Biochemist: An arginine juts from a helix at this site, ringed by binder side chains. It belongs to our target, an HTH cro/C1-type domain-containing protein from Eubacteriales, possibly just one domain of it: METITTGKRLKALREDRGLSQSQLAKKADINSRVLQTYEQDDRDIAGAKLKTLLKVCVALECRLEDIVTDDETLALIAAYNRR

The starting design is a 94-residue minibinder: SNYARDVKIIAYILANPDLREELIDLLKANGVDKETIAEVYAIFDKVEAQGSVDKKIINDFIVTAGEDDKGNAAADKLINIVKKRLGVDADDNQ

Predicted structure:
């Protein structure tokens, strides 16, 4: 049984929205190679530029916590939201 | 697919010192900041230290160039130039 990754969450959200990788890249206004690299878990999208991550979340109509998996980052998101 | 083809072209560019210099020229002409250019030079240093271009180096380049709007445009230009020089179809949209 595999641990859920940021790439797997990204793929699941994209497929749930009925978007191909090309369609998501266009909708988010990001490079399609960048999207594929993150979706394949070749790099963790939690370490992407903030603008890249936000563009993806806006295009998927999701929250940061729907994609990031790391407990420390999730705790920071929760703290930020309580402000 | 276009991704797999682009990965191979990127590997070819990074393995060729003349093409690396063309890449730097295009990054500078597009106004890419010195910090991003320094990151690209660091990628070249990794290629030289390893003696090869592996997937990690290619991924490092993809995100370094692709998450910079001006860098993305410069990289795409060179990728397409190299596709034409090698006789590979540049794009299905053409």
């Amino acid at each position: 049984m595999e641990t859920i990754t940021t790439g797997k969450r990204l793929k699941a959200l994209r497929e749930d929205r009925g978007l191909s990788q090309s369609q998501l890249a266009k909708k988010a206004d990001i490079n399609s190679r960048v999207l594929q690299t993150y979706e394949q878990d070749d790099r963790d999208i939690a370490g992407a530029k903030l603008k890249t991550l936000l563009k993806v979340c806006v295009a998927l109509e999701c929250r940061l916590e729907d994609i990031v998996t790391d407990d420390e980052t999730l705790a920071l998101i929760a703290a930020y939201n309580r402000r | 697919s276009n991704y797999a083809r682009d990965v191979k072209i990127i590997a070819y560019i990074l393995a060729n010192p003349d093409l690396r210099e063309e890449l730097i020229d295009l990054l500078k002409a597009n106004g890419v900041d010195k910090e991003t250019i320094a990151e690209v030079y660091a990628i070249f240093d990794k290629v030289e230290a390893q003696g090869s271009v592996d997937k990690k180096i290619i991924n490092d380049f993809i995100v370094t160039a692709g998450e910079d709007d001006k860098g993305n445009a410069a990289a795409d230009k060179l990728i397409n130039i190299v596709k034409k020089r090698l006789g590979v179809d540049a794009d299905d949209n053409q």

Structural biologist: Every structure here, and every gain, loss or tie in binding, is computed rather than measured. Each mutant is compared with the parent sequence, meaning the best design so far.

Biochemist: G66F, in the binder's fourth helix, replaces a glycine that grazes target Asn31 and Val34. Good idea or bad idea for binding?

Structural biologist: Bad idea; predicted binding drops. The phenylalanine rests against target Asn31 and Arg33. A large hydrophobic ring may suit that polar patch poorly, despite the added contact.

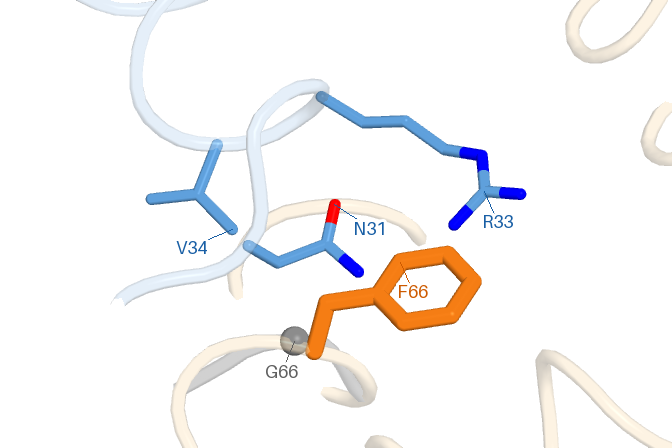
G66F beside target Asn31, Arg33 and Val34, with the old side chain gray, the new one orange and target residues blue. Throughout, dashed lines are the polar contacts of just the one model drawn; a bond that most other predictions lack is treated as absent in the text.

Biochemist: In the same helix, Ile62 lies against target Arg33 and Val34, and Val63 against target Tyr38 and Arg43. Would I regret ordering I62L with V63S?

Structural biologist: Probably; predicted binding gets far worse, and the binder has no reliable placement. Leucine branches differently and serine gives up hydrophobic surface, so either could spoil the fit.

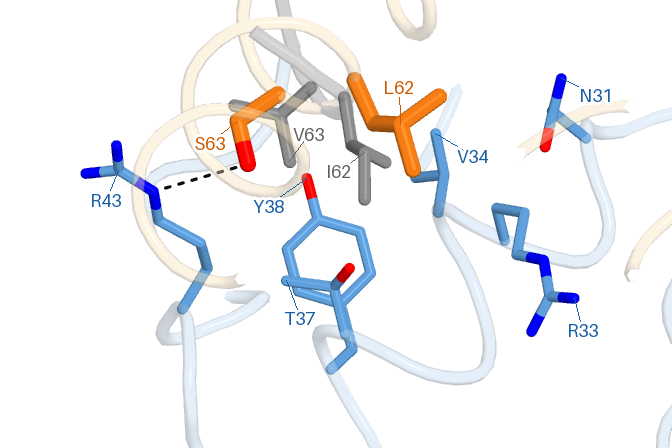
I62L and V63S with target Arg33, Val34, Tyr38 and Arg43.

Biochemist: V63L with G66D changes that same valine and the glycine near target Asn31. Is this mutant a stronger binder than the parent sequence?

Structural biologist: No, it is modelled as equivalent, and isn't kept. Leu63 reaches target Val34 and Thr37 as well as Tyr38 and Arg43, while Asp66 meets target Asn31 and forms a salt bridge with Arg33. The cost of stripping water from the new charge may offset those contacts.

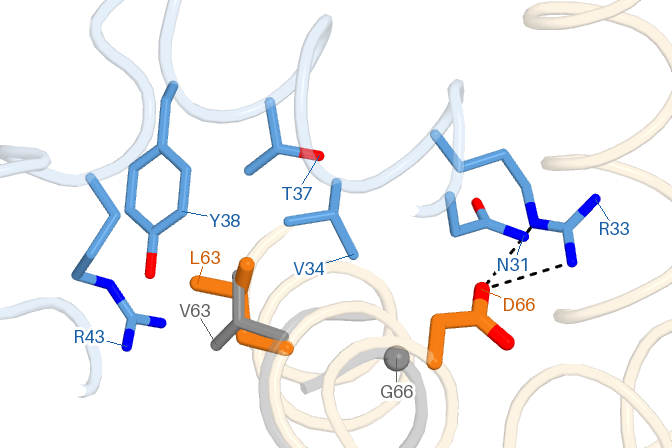
V63L and G66D with target Asn31, Arg33, Val34, Thr37, Tyr38 and Arg43.

Biochemist: Binder Glu67, in helix four, touches target Val34, Tyr38, Ala48, Lys49 and Thr52, hydrogen bonding to Tyr38 and the Lys49 backbone. Binder Ile79, in helix five, brushes target Arg33. Claim: E67R with I79V binds about as well as the parent sequence. True or false?

Structural biologist: False; it is predicted to bind far worse, with no trustworthy bound arrangement. I suspect the charge reversal beside target Lys49, though this pair doesn't isolate it.

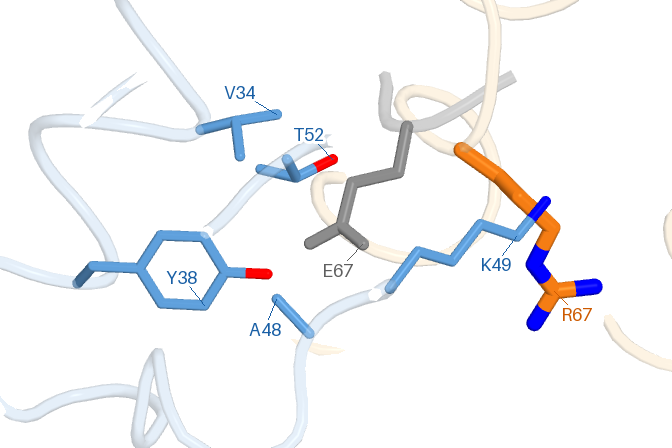
E67R with target Val34, Tyr38, Ala48, Lys49 and Thr52.

Biochemist: Binder Asp60, in helix four, forms a salt bridge with target Arg43. Is binding better after D60E plus I79K, at that isoleucine near target Arg33?

Structural biologist: No, it is computed to be far worse, and the binder's position is uncertain. A longer acid might misalign the bridge, or the lysine might repel target Arg33.

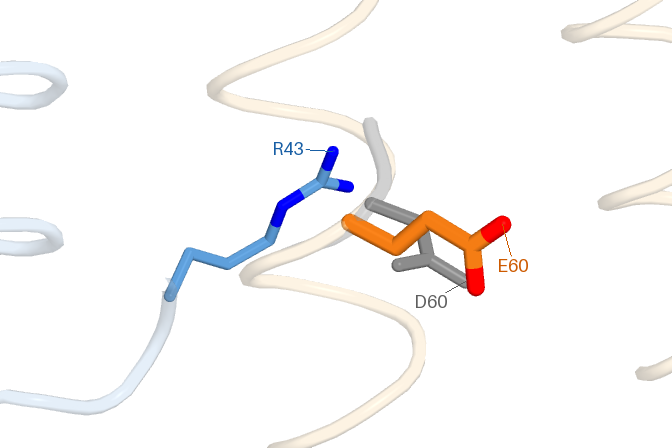
D60E with target Arg43.

Biochemist: K55R alters a lysine in binder helix four that pairs with target Asp42, and E67D shortens the glutamate bonded to target Tyr38. Together, good idea or bad?

Structural biologist: Bad; expected affinity falls. Binder Arg55 keeps the pairing. Asp67 forms a salt bridge with target Lys49 and a hydrogen bond to Thr52, but loses those to Tyr38 and the backbone, probably for lack of reach. Binder Asp69 also ends up near target Asp29, a possible repulsion.

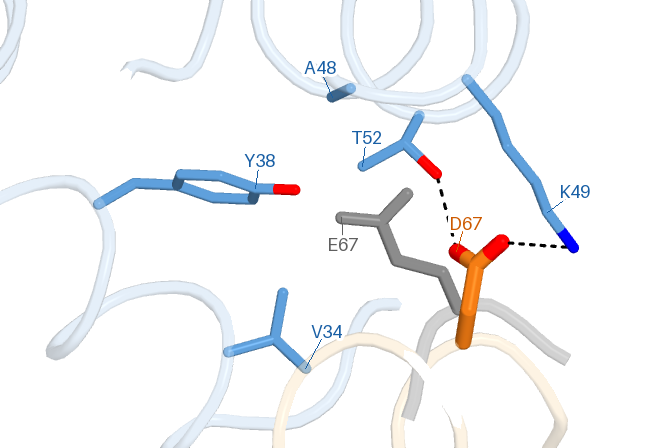
E67D with target Tyr38, Ala48, Lys49 and Thr52.

Biochemist: Binder Asn72, in helix five, touches and hydrogen bonds to target Asn31, while binder Asp89 sits in a loop without lasting target contact. Is N72D with D89P an order I'd regret?

Structural biologist: No, it improves predicted binding, and both substitutions join the parent sequence. Asp72 keeps the same contacts and Pro89 gains none, so contacts don't explain it. An acid near target Arg33 might help, as might a stiffer loop.

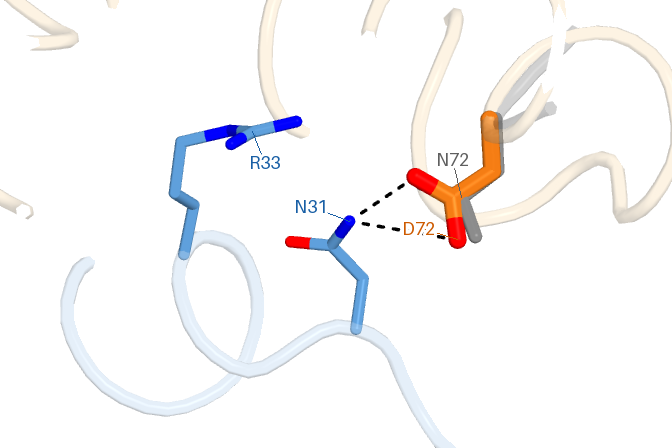
N72D with target Asn31 and Arg33.

Biochemist: Take G66D, at the glycine skimming target Asn31 and Val34, with D68S, at a binder loop residue that just reaches target Lys49. Stronger than the parent sequence?

Structural biologist: No, far weaker by prediction, with no dependable complex. Asp66 is tolerated alongside Leu63, which casts suspicion on losing the acid at binder position 68, but the backgrounds differ too much to be sure.

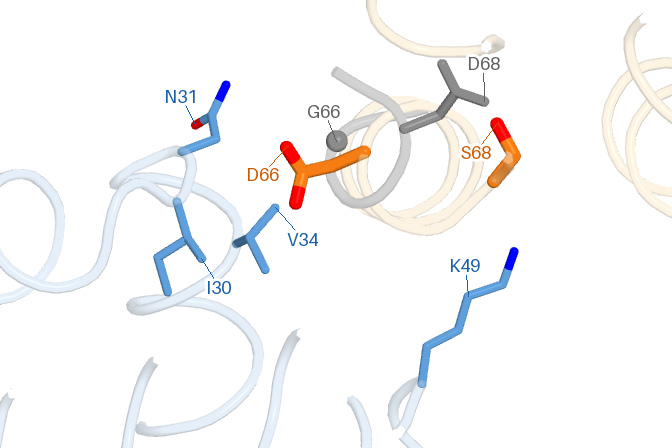
G66D and D68S with target Ile30, Asn31, Val34 and Lys49.

Biochemist: I62M changes the isoleucine against target Arg33 and Val34, and D69M a helix-five aspartate that grazes the target's own Lys55. Claim: this double mutant and the parent sequence bind about equally. True or false?

Structural biologist: False; modelled binding is far worse, and no convincing placement emerges. Flexible methionine may fill isoleucine's space badly, though removing an acid near target lysines could matter too.

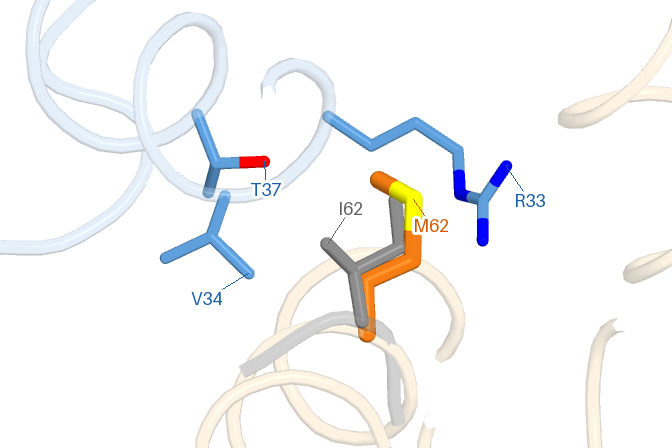
I62M with target Arg33, Val34 and Thr37.

Biochemist: In the current parent sequence, Glu67 hydrogen bonds to target Tyr38, Thr52 and the Lys49 backbone. Is binding better after E67S alone, or not?

Structural biologist: Not better. It is predicted to be far worse, and the binder can't be placed with confidence. This isolates Glu67: serine presumably lacks both the length and the charge to hold that network.

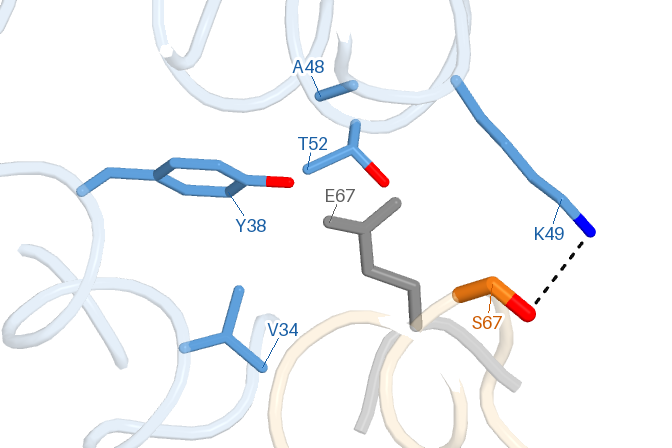
E67S with target Tyr38, Ala48, Lys49 and Thr52.

Biochemist: How about D69E, lengthening the binder aspartate at the edge of target Lys55: good idea or bad?

Structural biologist: Neither, really. Computed binding holds steady, so Asp69 stays. Glu69 makes a salt bridge with target Lys55, while binder Glu67 slips off target Val34. A bridge at the rim, competing with water, may simply be worth little.

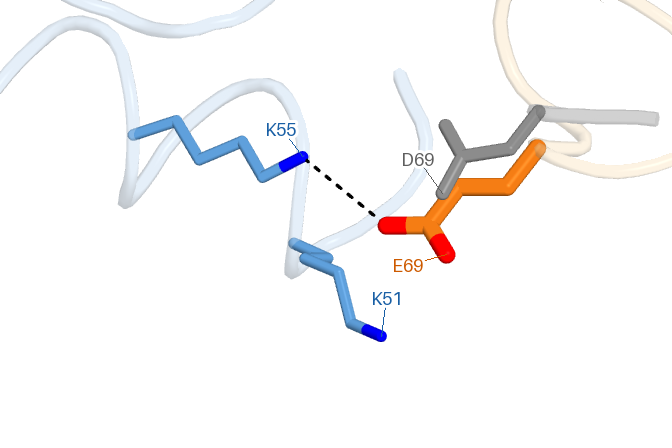
D69E with target Lys51 and Lys55.

Biochemist: E67V puts a hydrophobic side chain in place of the glutamate lying between target Tyr38 and Lys49. Would I regret ordering it?

Structural biologist: Probably; expected binding gets far worse. Val67 retains only contact with target Lys49. Its side chain cannot accept hydrogen bonds, which likely explains the loss.

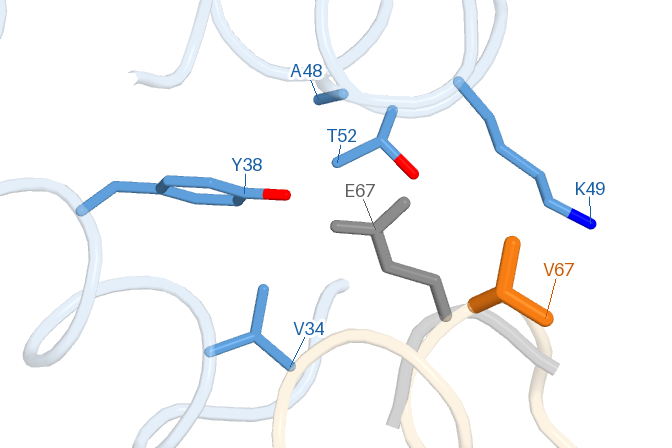
E67V with target Val34, Tyr38, Lys49 and Thr52.

Biochemist: E67N offers those same target partners an amide. Is that mutant stronger than the parent sequence?

Structural biologist: No, far weaker in the prediction. Asn67 also touches only target Lys49. Polarity alone seems insufficient; this spot apparently calls for a carboxylate at glutamate's reach.

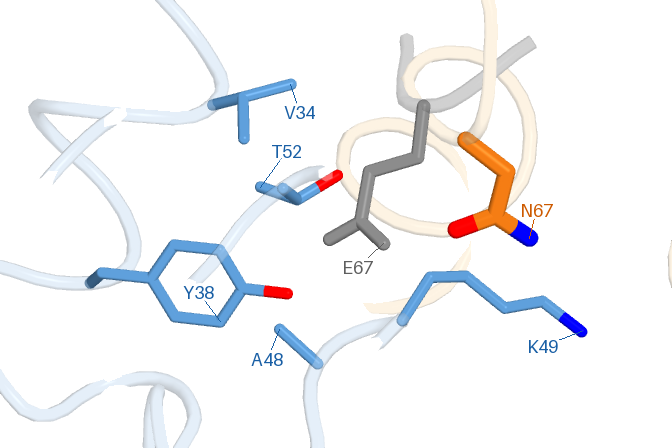
E67N with target Tyr38, Ala48, Lys49 and Thr52.

Biochemist: Binder Asn59, in helix four, presses against target Thr37 and Asp42. Claim: N59S leaves binding about the same. True or false?

Structural biologist: False; the mutant is predicted to bind better and becomes the parent sequence. Ser59 only skims target Thr37, Asp42 and Arg43, and binder Glu67 loses touch with target Val34. Less contact doesn't obviously explain a gain, but a smaller side chain may relieve crowding.

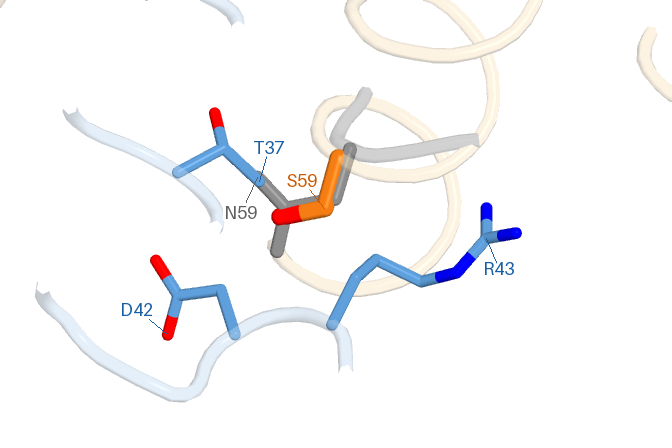
N59S with target Thr37, Asp42 and Arg43.

Biochemist: Binder Asp6, in helix one, lies against target Arg33 in a salt bridge, and binder Lys55 does likewise with target Asp42. Is binding better after D6E with K55N?

Structural biologist: No, computed binding is worse. Glu6 keeps its hold on target Arg33, whereas Asn55 has no lasting partner. The missing bridge is the likelier cause, though the longer acid may contribute.

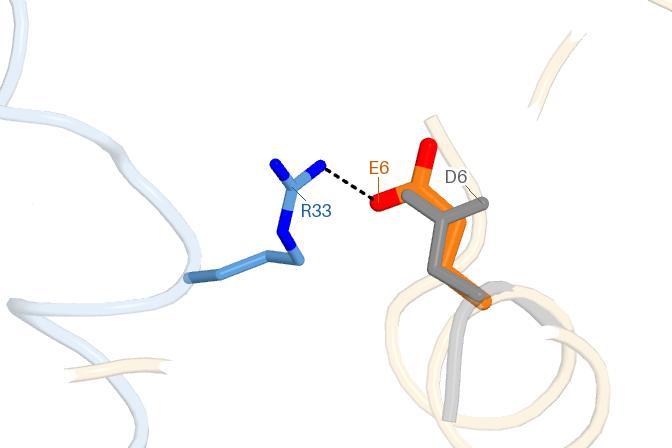
D6E with target Arg33.

Biochemist: E21Q and D45A remove acids from binder helices two and three, neither in regular contact with the target. Good idea or bad?

Structural biologist: Good idea; predicted affinity rises, and both are kept. Neither new residue engages the target, so contacts offer no explanation. Altered overall charge or alanine's preference for helices might be responsible.

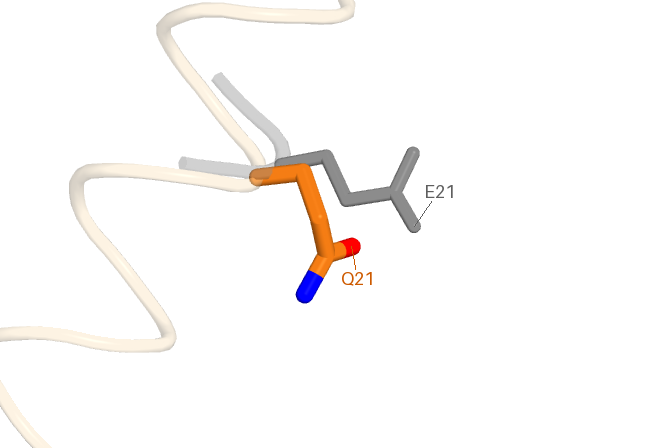
E21Q, with no target residue near enough to be drawn.

Biochemist: Which design comes out best overall?

Structural biologist: The one carrying E21Q, D45A, N59S, N72D and D89P, predicted to bind far better than the start, with a confidently modelled interface: SNYARDVKIIAYILANPDLRQELIDLLKANGVDKETIAEVYAIFAKVEAQGSVDKKIISDFIVTAGEDDKGDAAADKLINIVKKRLGVPADDNQ

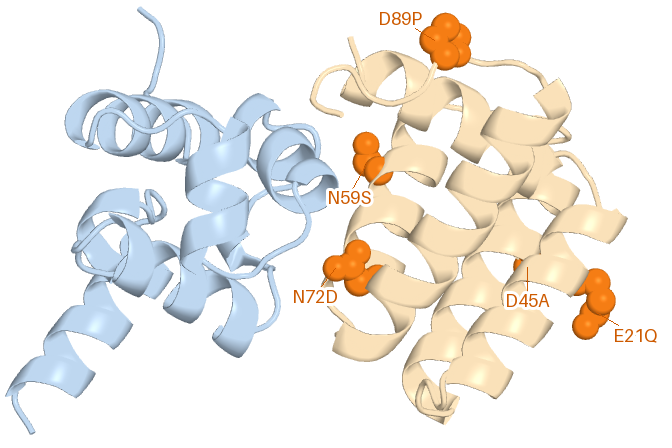
The whole final complex, with the target pale blue, the binder pale orange and side chains that differ from the start as orange spheres.

Biochemist: So what does this target want from a binder?

Structural biologist: Most clearly, the predictions favor glutamate at binder position 67, reaching target Tyr38 and the Lys49 backbone. Serine, valine and asparagine each cost a great deal there, and the pairs containing aspartate or arginine also lose.

They also favor a hydrophobic centre, with binder Ile62 against target Arg33 and Val34, and Val63, or perhaps leucine, against target Thr37, Tyr38 and Arg43, although that evidence comes from paired substitutions.

Around it, the best design matches charges: binder Asp6 and Asp76 with target Arg33, binder Asp60 with target Arg43, binder Asp69 with target Lys51, and binder Lys55 with target Asp42. Binder Asp72 hydrogen bonds to target Asn31, and binder Tyr3 lies along target Arg33, Gln36 and Gln40. Their individual worth is unresolved, and binder Lys56 remains close to the like-charged target Arg43.

The predictions prefer serine to asparagine at binder position 59, and argue against phenylalanine at 66 and, less certainly, against removing the charges at 55, 68 or 69. Extra contacts alone earn little here: the mutants that add packing or a salt bridge at 63, 66 or 69 do no better than their parent sequence.